The starting design was a 64-residue minibinder that sat against a serine protease from Methanobacteriales, meeting it through the first and third helices, a loop and an extended C-terminal tail.

Target sequence: MCVGPGSRIRCNKKEAVVGAVIPADEHFKFITVQHLLKVGGCRLGDPVYIGKFKGIITRILYELDLAIADFRLPSSLVNVVEIGSPKLGPAYSLREGEKNYCTILSVGRTYHYLAFAHRRLPLPGDSGSPIIQDGKIVGILSSVFFNSATAIASSLERFL

Starting design: GKVNIYQLQRIWKAVDAEYPDSISMIDDPDDAAKKLTTFMKRNGYSDEQIDSGVKILLEDLKLI

Modelled complex:
């Protein structure tokens, strides 16, 4: 079973999605949303899980709503997708392998703004999902404006 | 009138640019609302526009 962008990640009884994975020398840095930790009651040094695989929370970026957990896994089990720069126009999020089409309306240094069709609006537990353009991850889904079917994705610029 | 989401995103971009440290609608929405209000008052927005923009930020934004 491979893990990576789009995998479910768990803090105690709460779940979100892995948005990006950055290889390091002896481990992989899995990036998800910080608010998973807040609602699940996890802190720096606490475990998070993808299936039975255990990772340790090593960094929290509150301004970006991002959290990083280190997983020591064989590279053969880990999918890595390149991080890229966003542009205005078509994109999609991944939700359990399903593409959920959206449009990037605005690119910011902290947040990108997206539009979804109302019936495609991401649901609770979808946060952390990668936003993909041109085969690269350009943002991490964080939250939605319910009434307008727009959303915020956290920027990954600092990881480029 | 009222502020819609597209006007709010442009206004917020300007608000964010004024602060050397990032401000977060997600982690500290009350502080974000205060900064939004201050910016909009300084830039001549009406009380109705400010109230509607703050309402979108505080009530429509959902963590998922």
């Amino acid at each position: 079973m491979c893990v990576g962008p789009g995998s479910r990640i768990r803090c105690n009884k709460k779940e979100a999605v892995v948005g990006a994975v950055i290889p390091a020398d002896e481990h992989f840095k899995f990036i998800t949303v910080q608010h998973l930790l807040k609602v699940g009651g996890c802190r720096l040094g606490d475990p998070v899980y993808i299936g039975k695989f255990k990772g340790i929370i090593t960094r929290i970026l509150y301004e970006l709503d991002l959290a990083i957990a280190d997983f020591r896994l064989p590279s053969s089990l880990v999918n890595v997708v390149e991080i890229g720069s966003p542009k205005l126009g078509p994109a999609y999020s991944l939700r359990e392998g399903e593409k959920n089409y959206c449009t990037i309306l605005s690119v910011g240094r902290t947040y990108h703004y997206l539009a979804f069709a109302h019936r495609r609006l991401p649901l609770p537990g979808d946060s952390g999902s990668p936003i993909i353009q041109d085969g690269k991850i350009v943002g991490i889904l964080s939250s939605v404006f319910f009434n307008s079917a727009t959303a915020i994705a956290s920027s990954l610029e600092r990881f480029l | 009138g009222k502020v819609n989401i597209y006007q709010l995103q442009r206004i917020w971009k300007a608000v964010d640019a004024e602060y050397p440290d990032s401000i977060s609608m997600i982690d500290d929405p009350d502080d974000a609302a205060k900064k939004l209000t201050t910016f909009m008052k300084r830039n001549g927005y009406s009380d109705e526009q400010i109230d509607s923009g703050v309402k979108i930020l505080l009530e429509d934004l959902k963590l998922i």

All structures and binding outcomes described here were computed, not measured. The binder's tail, Leu61 to Ile64, paired with the target strand at Val144 and ended in a pocket around target Pro122 to Ser127. Helix 1 lay across target Tyr113, Phe145 and Arg109, and the following loop ran past target Tyr62 and Glu63. Each variant was made from and compared with the best design so far, termed the parent sequence.

S24N+L61F was predicted to be a large regression from the parent sequence. Binder Ser24 had hydrogen-bonded to target Tyr111, and binder Leu61 had rested against target Ser143, Phe145 and Ile152. The variant could not be placed reliably; either larger side chain may have caused crowding.

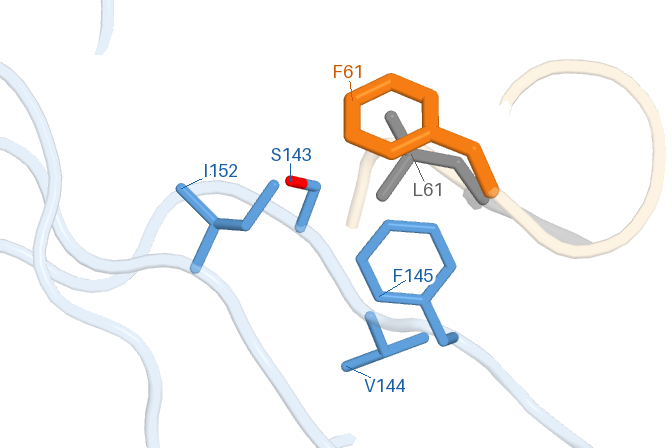
L61F, with the old side chain in gray, the new one in orange, and target Ser143, Val144, Phe145 and Ile152 in blue. Here and below, any dashes link polar atoms that lie close in one sampled model; the description keeps to bonds found in a majority of the models.

S24T appeared to compromise modelled binding severely. The binder's loop serine had lain against target Glu63, and threonine gave no dependable complex. Because threonine retains a hydroxyl, its added methyl branch was the likely difficulty.

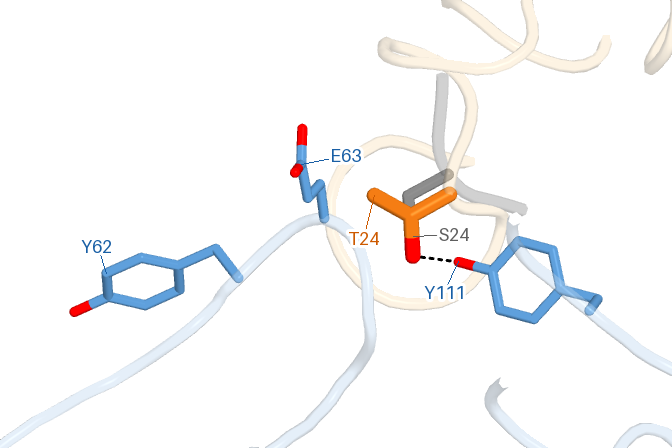
S24T beside target Tyr62, Glu63 and Tyr111.

I64Y greatly weakened predicted binding. The binder's terminal isoleucine had occupied the pocket lined by target Pro122, Leu123, Pro124, Leu141 and Val144. No convincing pose emerged with tyrosine, whose ring was probably too large for this mostly nonpolar site.

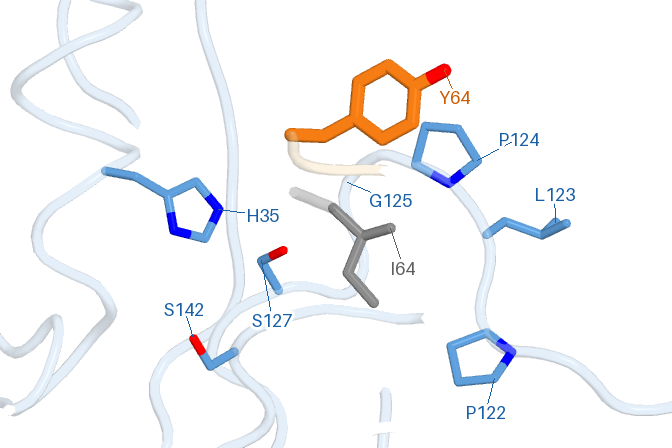
I64Y among target His35, Pro122, Leu123, Pro124 and Ser127.

S24K+K62I was expected to render the binder far less potent than the parent sequence, and its placement was uncertain. Binder Lys62 had paired with target Val144 through the backbone, which isoleucine could in principle preserve. The long lysine at binder position 24 was thus a plausible cause, although neither mutation was isolated.

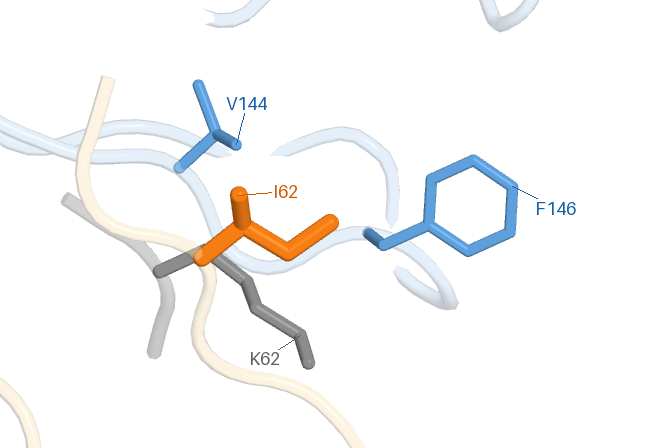
K62I alongside target Val144 and Phe146.

With K13I+L63P, the binder's computed hold tightened greatly, and this variant became the parent sequence. In helix 1, Ile13 gave up the lysine's hydrogen bond to the backbone of target Val107. In the tail, Pro63 lay against target His35, as leucine had. Proline restricts the backbone and may have preset the tail's bound shape, though the contacts alone did not explain the gain. Elsewhere, binder Ser24 moved its hydrogen bond to the backbone of target Tyr62, and binder Met25 met target Tyr111.

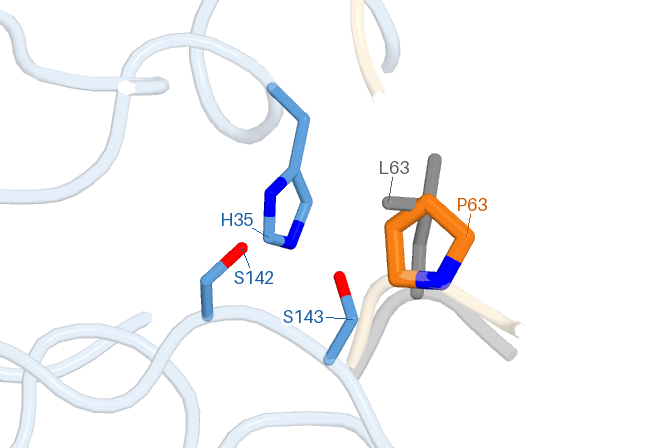
L63P near target His35, Ser142 and Ser143.

The prediction for D16Q+P63L placed it far below the parent sequence, without a settled pose. Asp16, in binder helix 1, had formed a salt bridge with target Arg109 and a hydrogen bond with target Thr110. Glutamine removed the charge and leucine removed the proline's constraint, so both may have contributed.

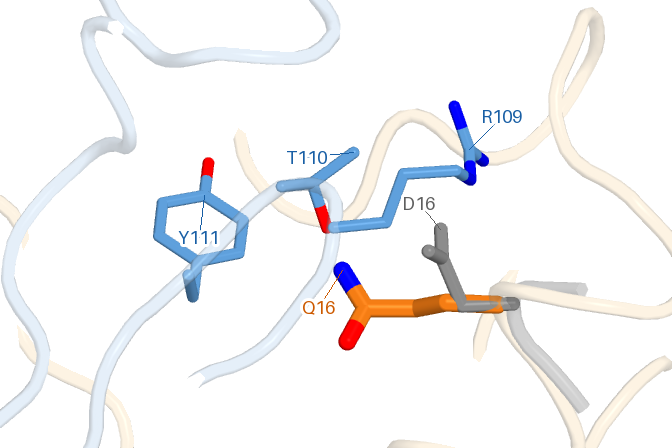
D16Q, overlaid on the parent pose, with target Arg109, Thr110 and Tyr111.

D21Q+I64M was a computed step back from the parent sequence. Asp21, in the binder loop, had formed salt bridges with target Arg109 and Arg158, despite lying near the like charge of target Glu63; glutamine only grazed Arg109. Binder Met64 stayed in the pocket, trading target Leu141 for Ser143 and Phe146. Either the lost charge or the more flexible pocket residue could have been responsible.

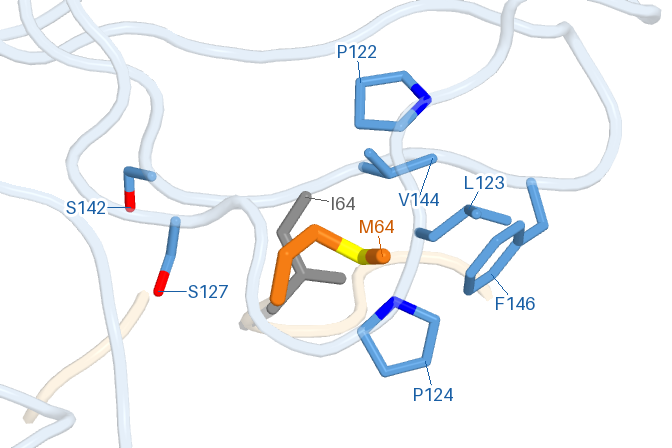
I64M among target Pro122, Leu123, Pro124, Val144 and Phe146.

D27F+D60M appeared to impair predicted binding sharply, leaving no well-defined complex. Binder Asp27 had touched target Tyr62, while Asp60, in helix 3, had hydrogen-bonded to target Asn147 and the Phe146 backbone. Methionine was unlikely to replace those polar interactions.

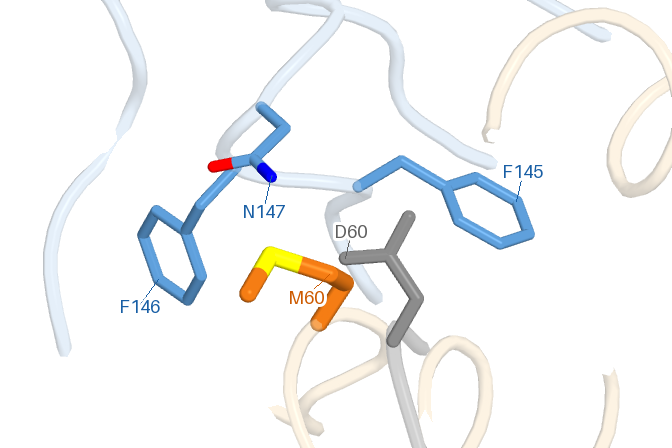
D60M beside target Phe145, Phe146 and Asn147.

Q9L+S24D weakened modelled binding greatly, and no reliable arrangement was found. Gln9, in binder helix 1, had leaned on target Tyr113. Aspartate at binder position 24 would have brought extra bulk and a negative charge near target Glu63, although the loss of glutamine may also have mattered.

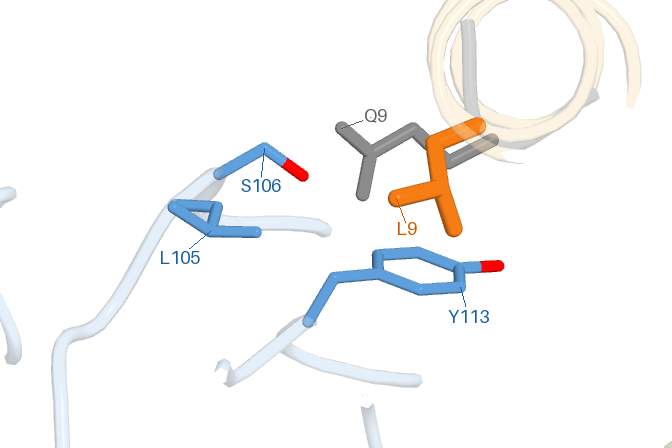
Q9L with target Leu105, Ser106 and Tyr113.

I5T+I13K was predicted to make the binder more potent, and both helix 1 mutations were carried forward. Thr5 kept the isoleucine's contacts with target Phe145 and Ser148. The restored Lys13 hydrogen-bonded to target Ser106 and the Val107 backbone, which Ile13 had scarcely reached. These bonds plausibly helped, suggesting that the earlier gain had come from L63P.

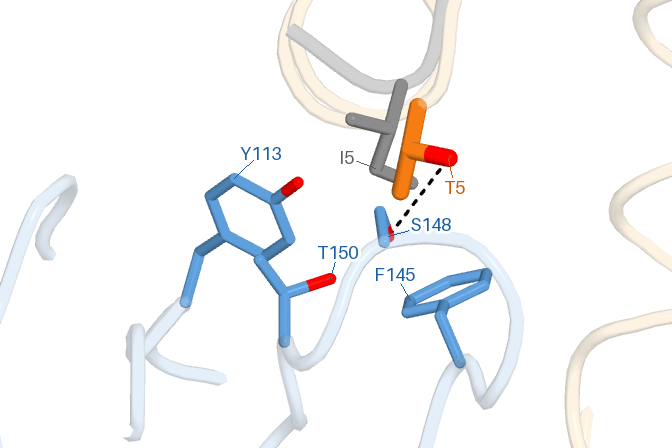
I5T near target Tyr113, Phe145, Ser148 and Thr150.

With D16W+D27M, the predicted hold loosened drastically and the binder's position became uncertain. Binder Asp16 and Asp27 had formed salt bridges with target Arg109 and Lys38, respectively. Neither hydrophobic replacement could complement those positive charges.

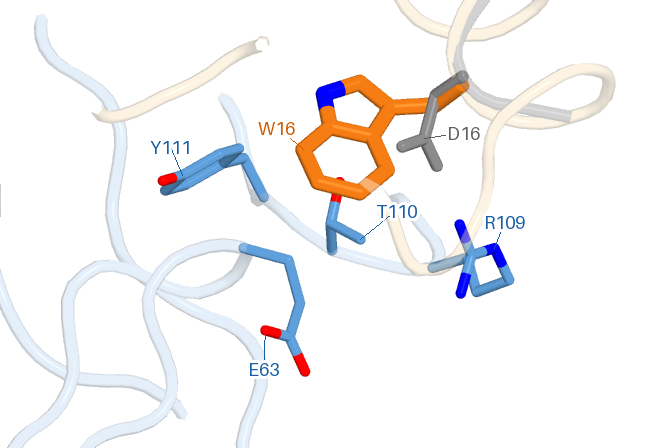
D16W, overlaid on the parent pose, with target Glu63, Arg109, Thr110 and Tyr111.

Modelling put K13S+I64S far below the parent sequence, with no trustworthy pose. Serine was probably too short both to reach target Ser106 and Val107 from helix 1 and to fill the nonpolar pocket from the tail.

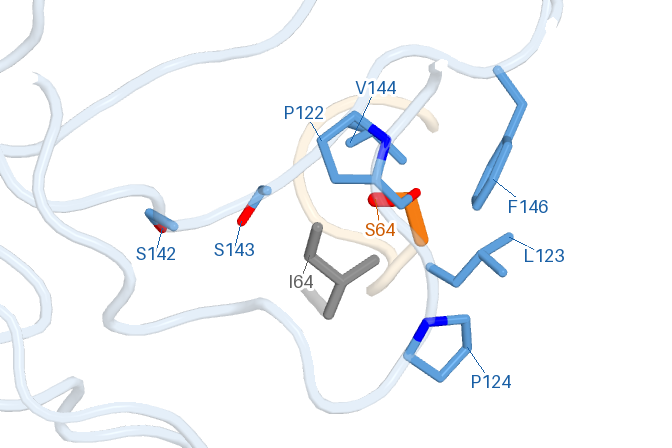
I64S, overlaid on the parent pose, with target Pro122, Leu123, Pro124 and Val144.

M25L+D60E was a predicted improvement and became the parent sequence. Binder Leu25 rested on target Tyr111, as methionine had. Binder Glu60 kept a hydrogen bond to target Asn147 but lost the aspartate's bonds to the target backbone, while binder Asp27 gained one to target Gln34. These mixed changes did not clearly account for the result.

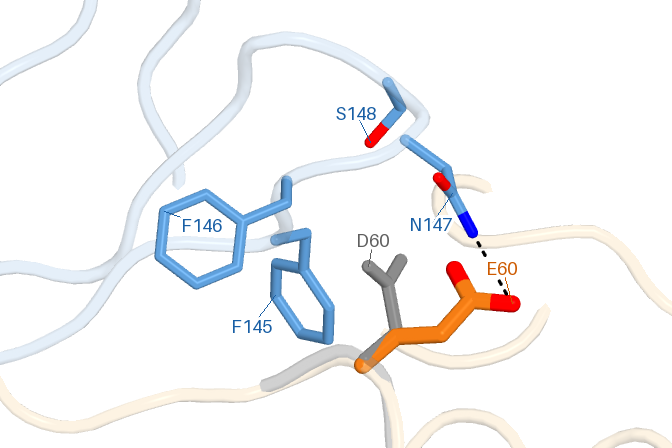
D60E beside target Phe145, Phe146, Asn147 and Ser148.

E60I appeared to compromise computed binding severely, and the complex was poorly defined. Isoleucine could not reproduce the glutamate's hydrogen bond to target Asn147. This single mutation supported a need for a polar, perhaps acidic, side chain at the end of helix 3.

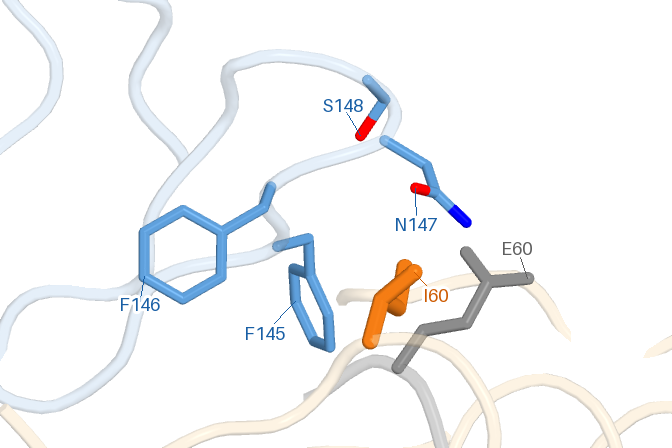
E60I with target Phe145, Phe146, Asn147 and Ser148.

I23R+K62L greatly reduced expected binding and yielded no credible pose. Binder Ile23 had only brushed target Glu63, whereas binder Lys62 had lain along target Phe146 while pairing with Val144. Both variants that replaced this lysine fared badly, but each carried another mutation, leaving the cause unresolved.

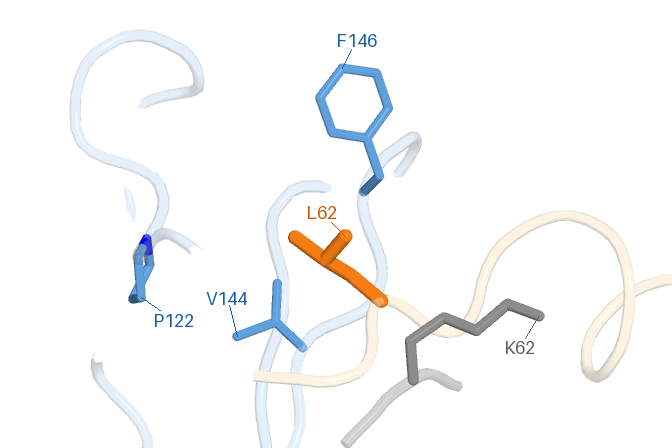
K62L near target Pro122, Val144 and Phe146.

S22G was predicted to render the binder more potent and was retained. The serine had made no lasting target contact, and glycine made little. However, the backbones of binder Tyr19 and Pro20 gained hydrogen bonds to target Arg109, while binder Asp21 lost both its salt bridges and its like-charge encounter with target Glu63. Glycine's backbone freedom probably let the loop settle differently.

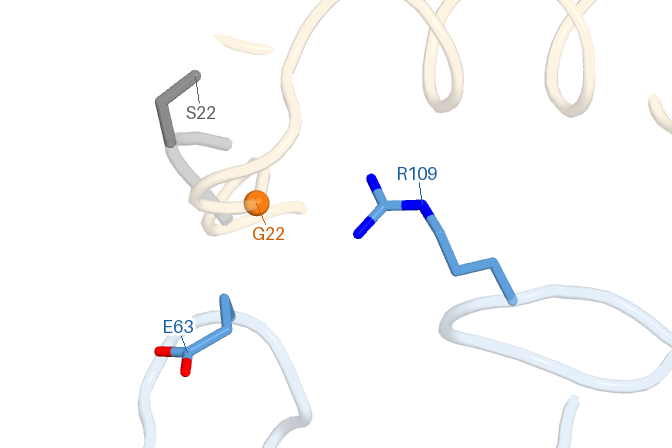
S22G with target Glu63 and Arg109.

With D21N+S24A, the modelled hold was essentially unchanged, and the parent sequence was kept. Binder residue 21 still only skimmed target Glu63, and binder Ala24 met target Tyr62 as serine had. Small size therefore seemed more important than a hydroxyl at position 24.

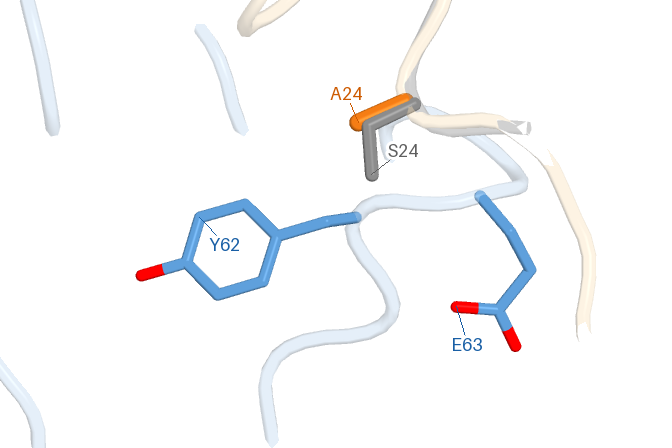
S24A beside target Tyr62 and Glu63.

The calculation ranked I56K+P63S far below the parent sequence and could not position it securely. Ile56, in binder helix 3, had made hydrophobic contact with target Phe145, a surface ill suited to a charge. Serine also removed the rigid proline beside target His35, so either mutation may have been costly.

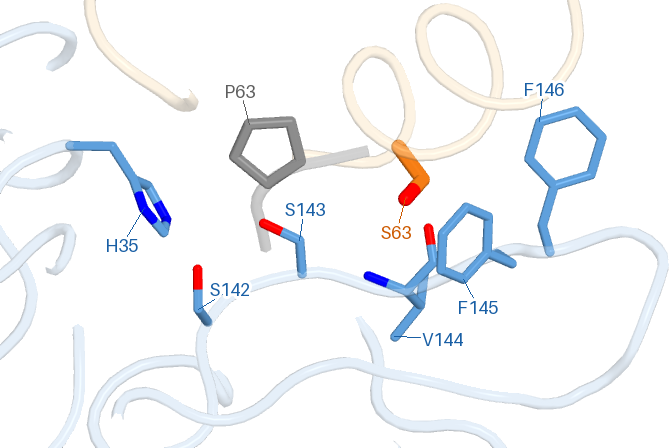
P63S, overlaid on the parent pose, with target His35 and Ser142 to Phe146.

The best design overall carried I5T+S22G+M25L+D60E+L63P. It was predicted to bind far better than the starting design, with a confidently modelled interface.

Final design: GKVNTYQLQRIWKAVDAEYPDGISLIDDPDDAAKKLTTFMKRNGYSDEQIDSGVKILLEELKPI

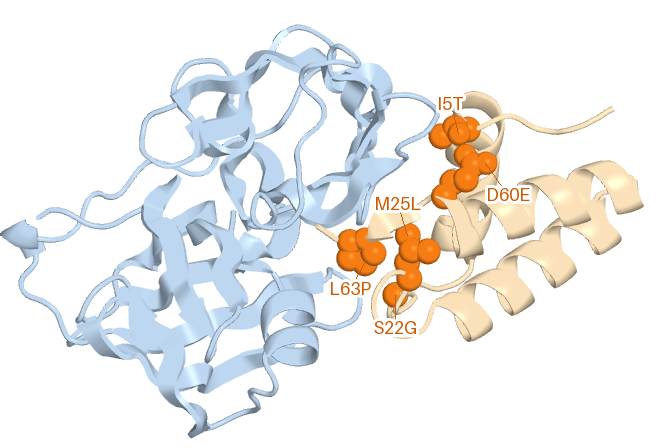
The final complex, with the target in pale blue, the binder in pale orange, and side chains that differ from the start as orange spheres.

The predictions favored a binder whose tail paired with the target backbone at Val144, with Leu61 on the adjacent hydrophobic surface, Lys62 along target Phe146, a rigid Pro63 against target His35 and a branched, medium-sized Ile64 in the pocket. Around this anchor, they favored acidic binder residues at positions 16 and 27 for target Arg109 and Lys38, and hydrogen-bonding residues at 13 and 60 for target Ser106 and Asn147. Aliphatic side chains at binder positions 25 and 56 suited target Tyr111 and Phe145, and the loop did best with glycine at 22 and serine or alanine at 24. The clearest features to avoid, each supported by a single mutation, were a residue larger than serine at 24, a hydrophobic residue at 60 and a bulky aromatic at 64. Removing binder Asp16, Asp27, Lys62 or Pro63 was also disfavored, although that evidence came only from paired mutations.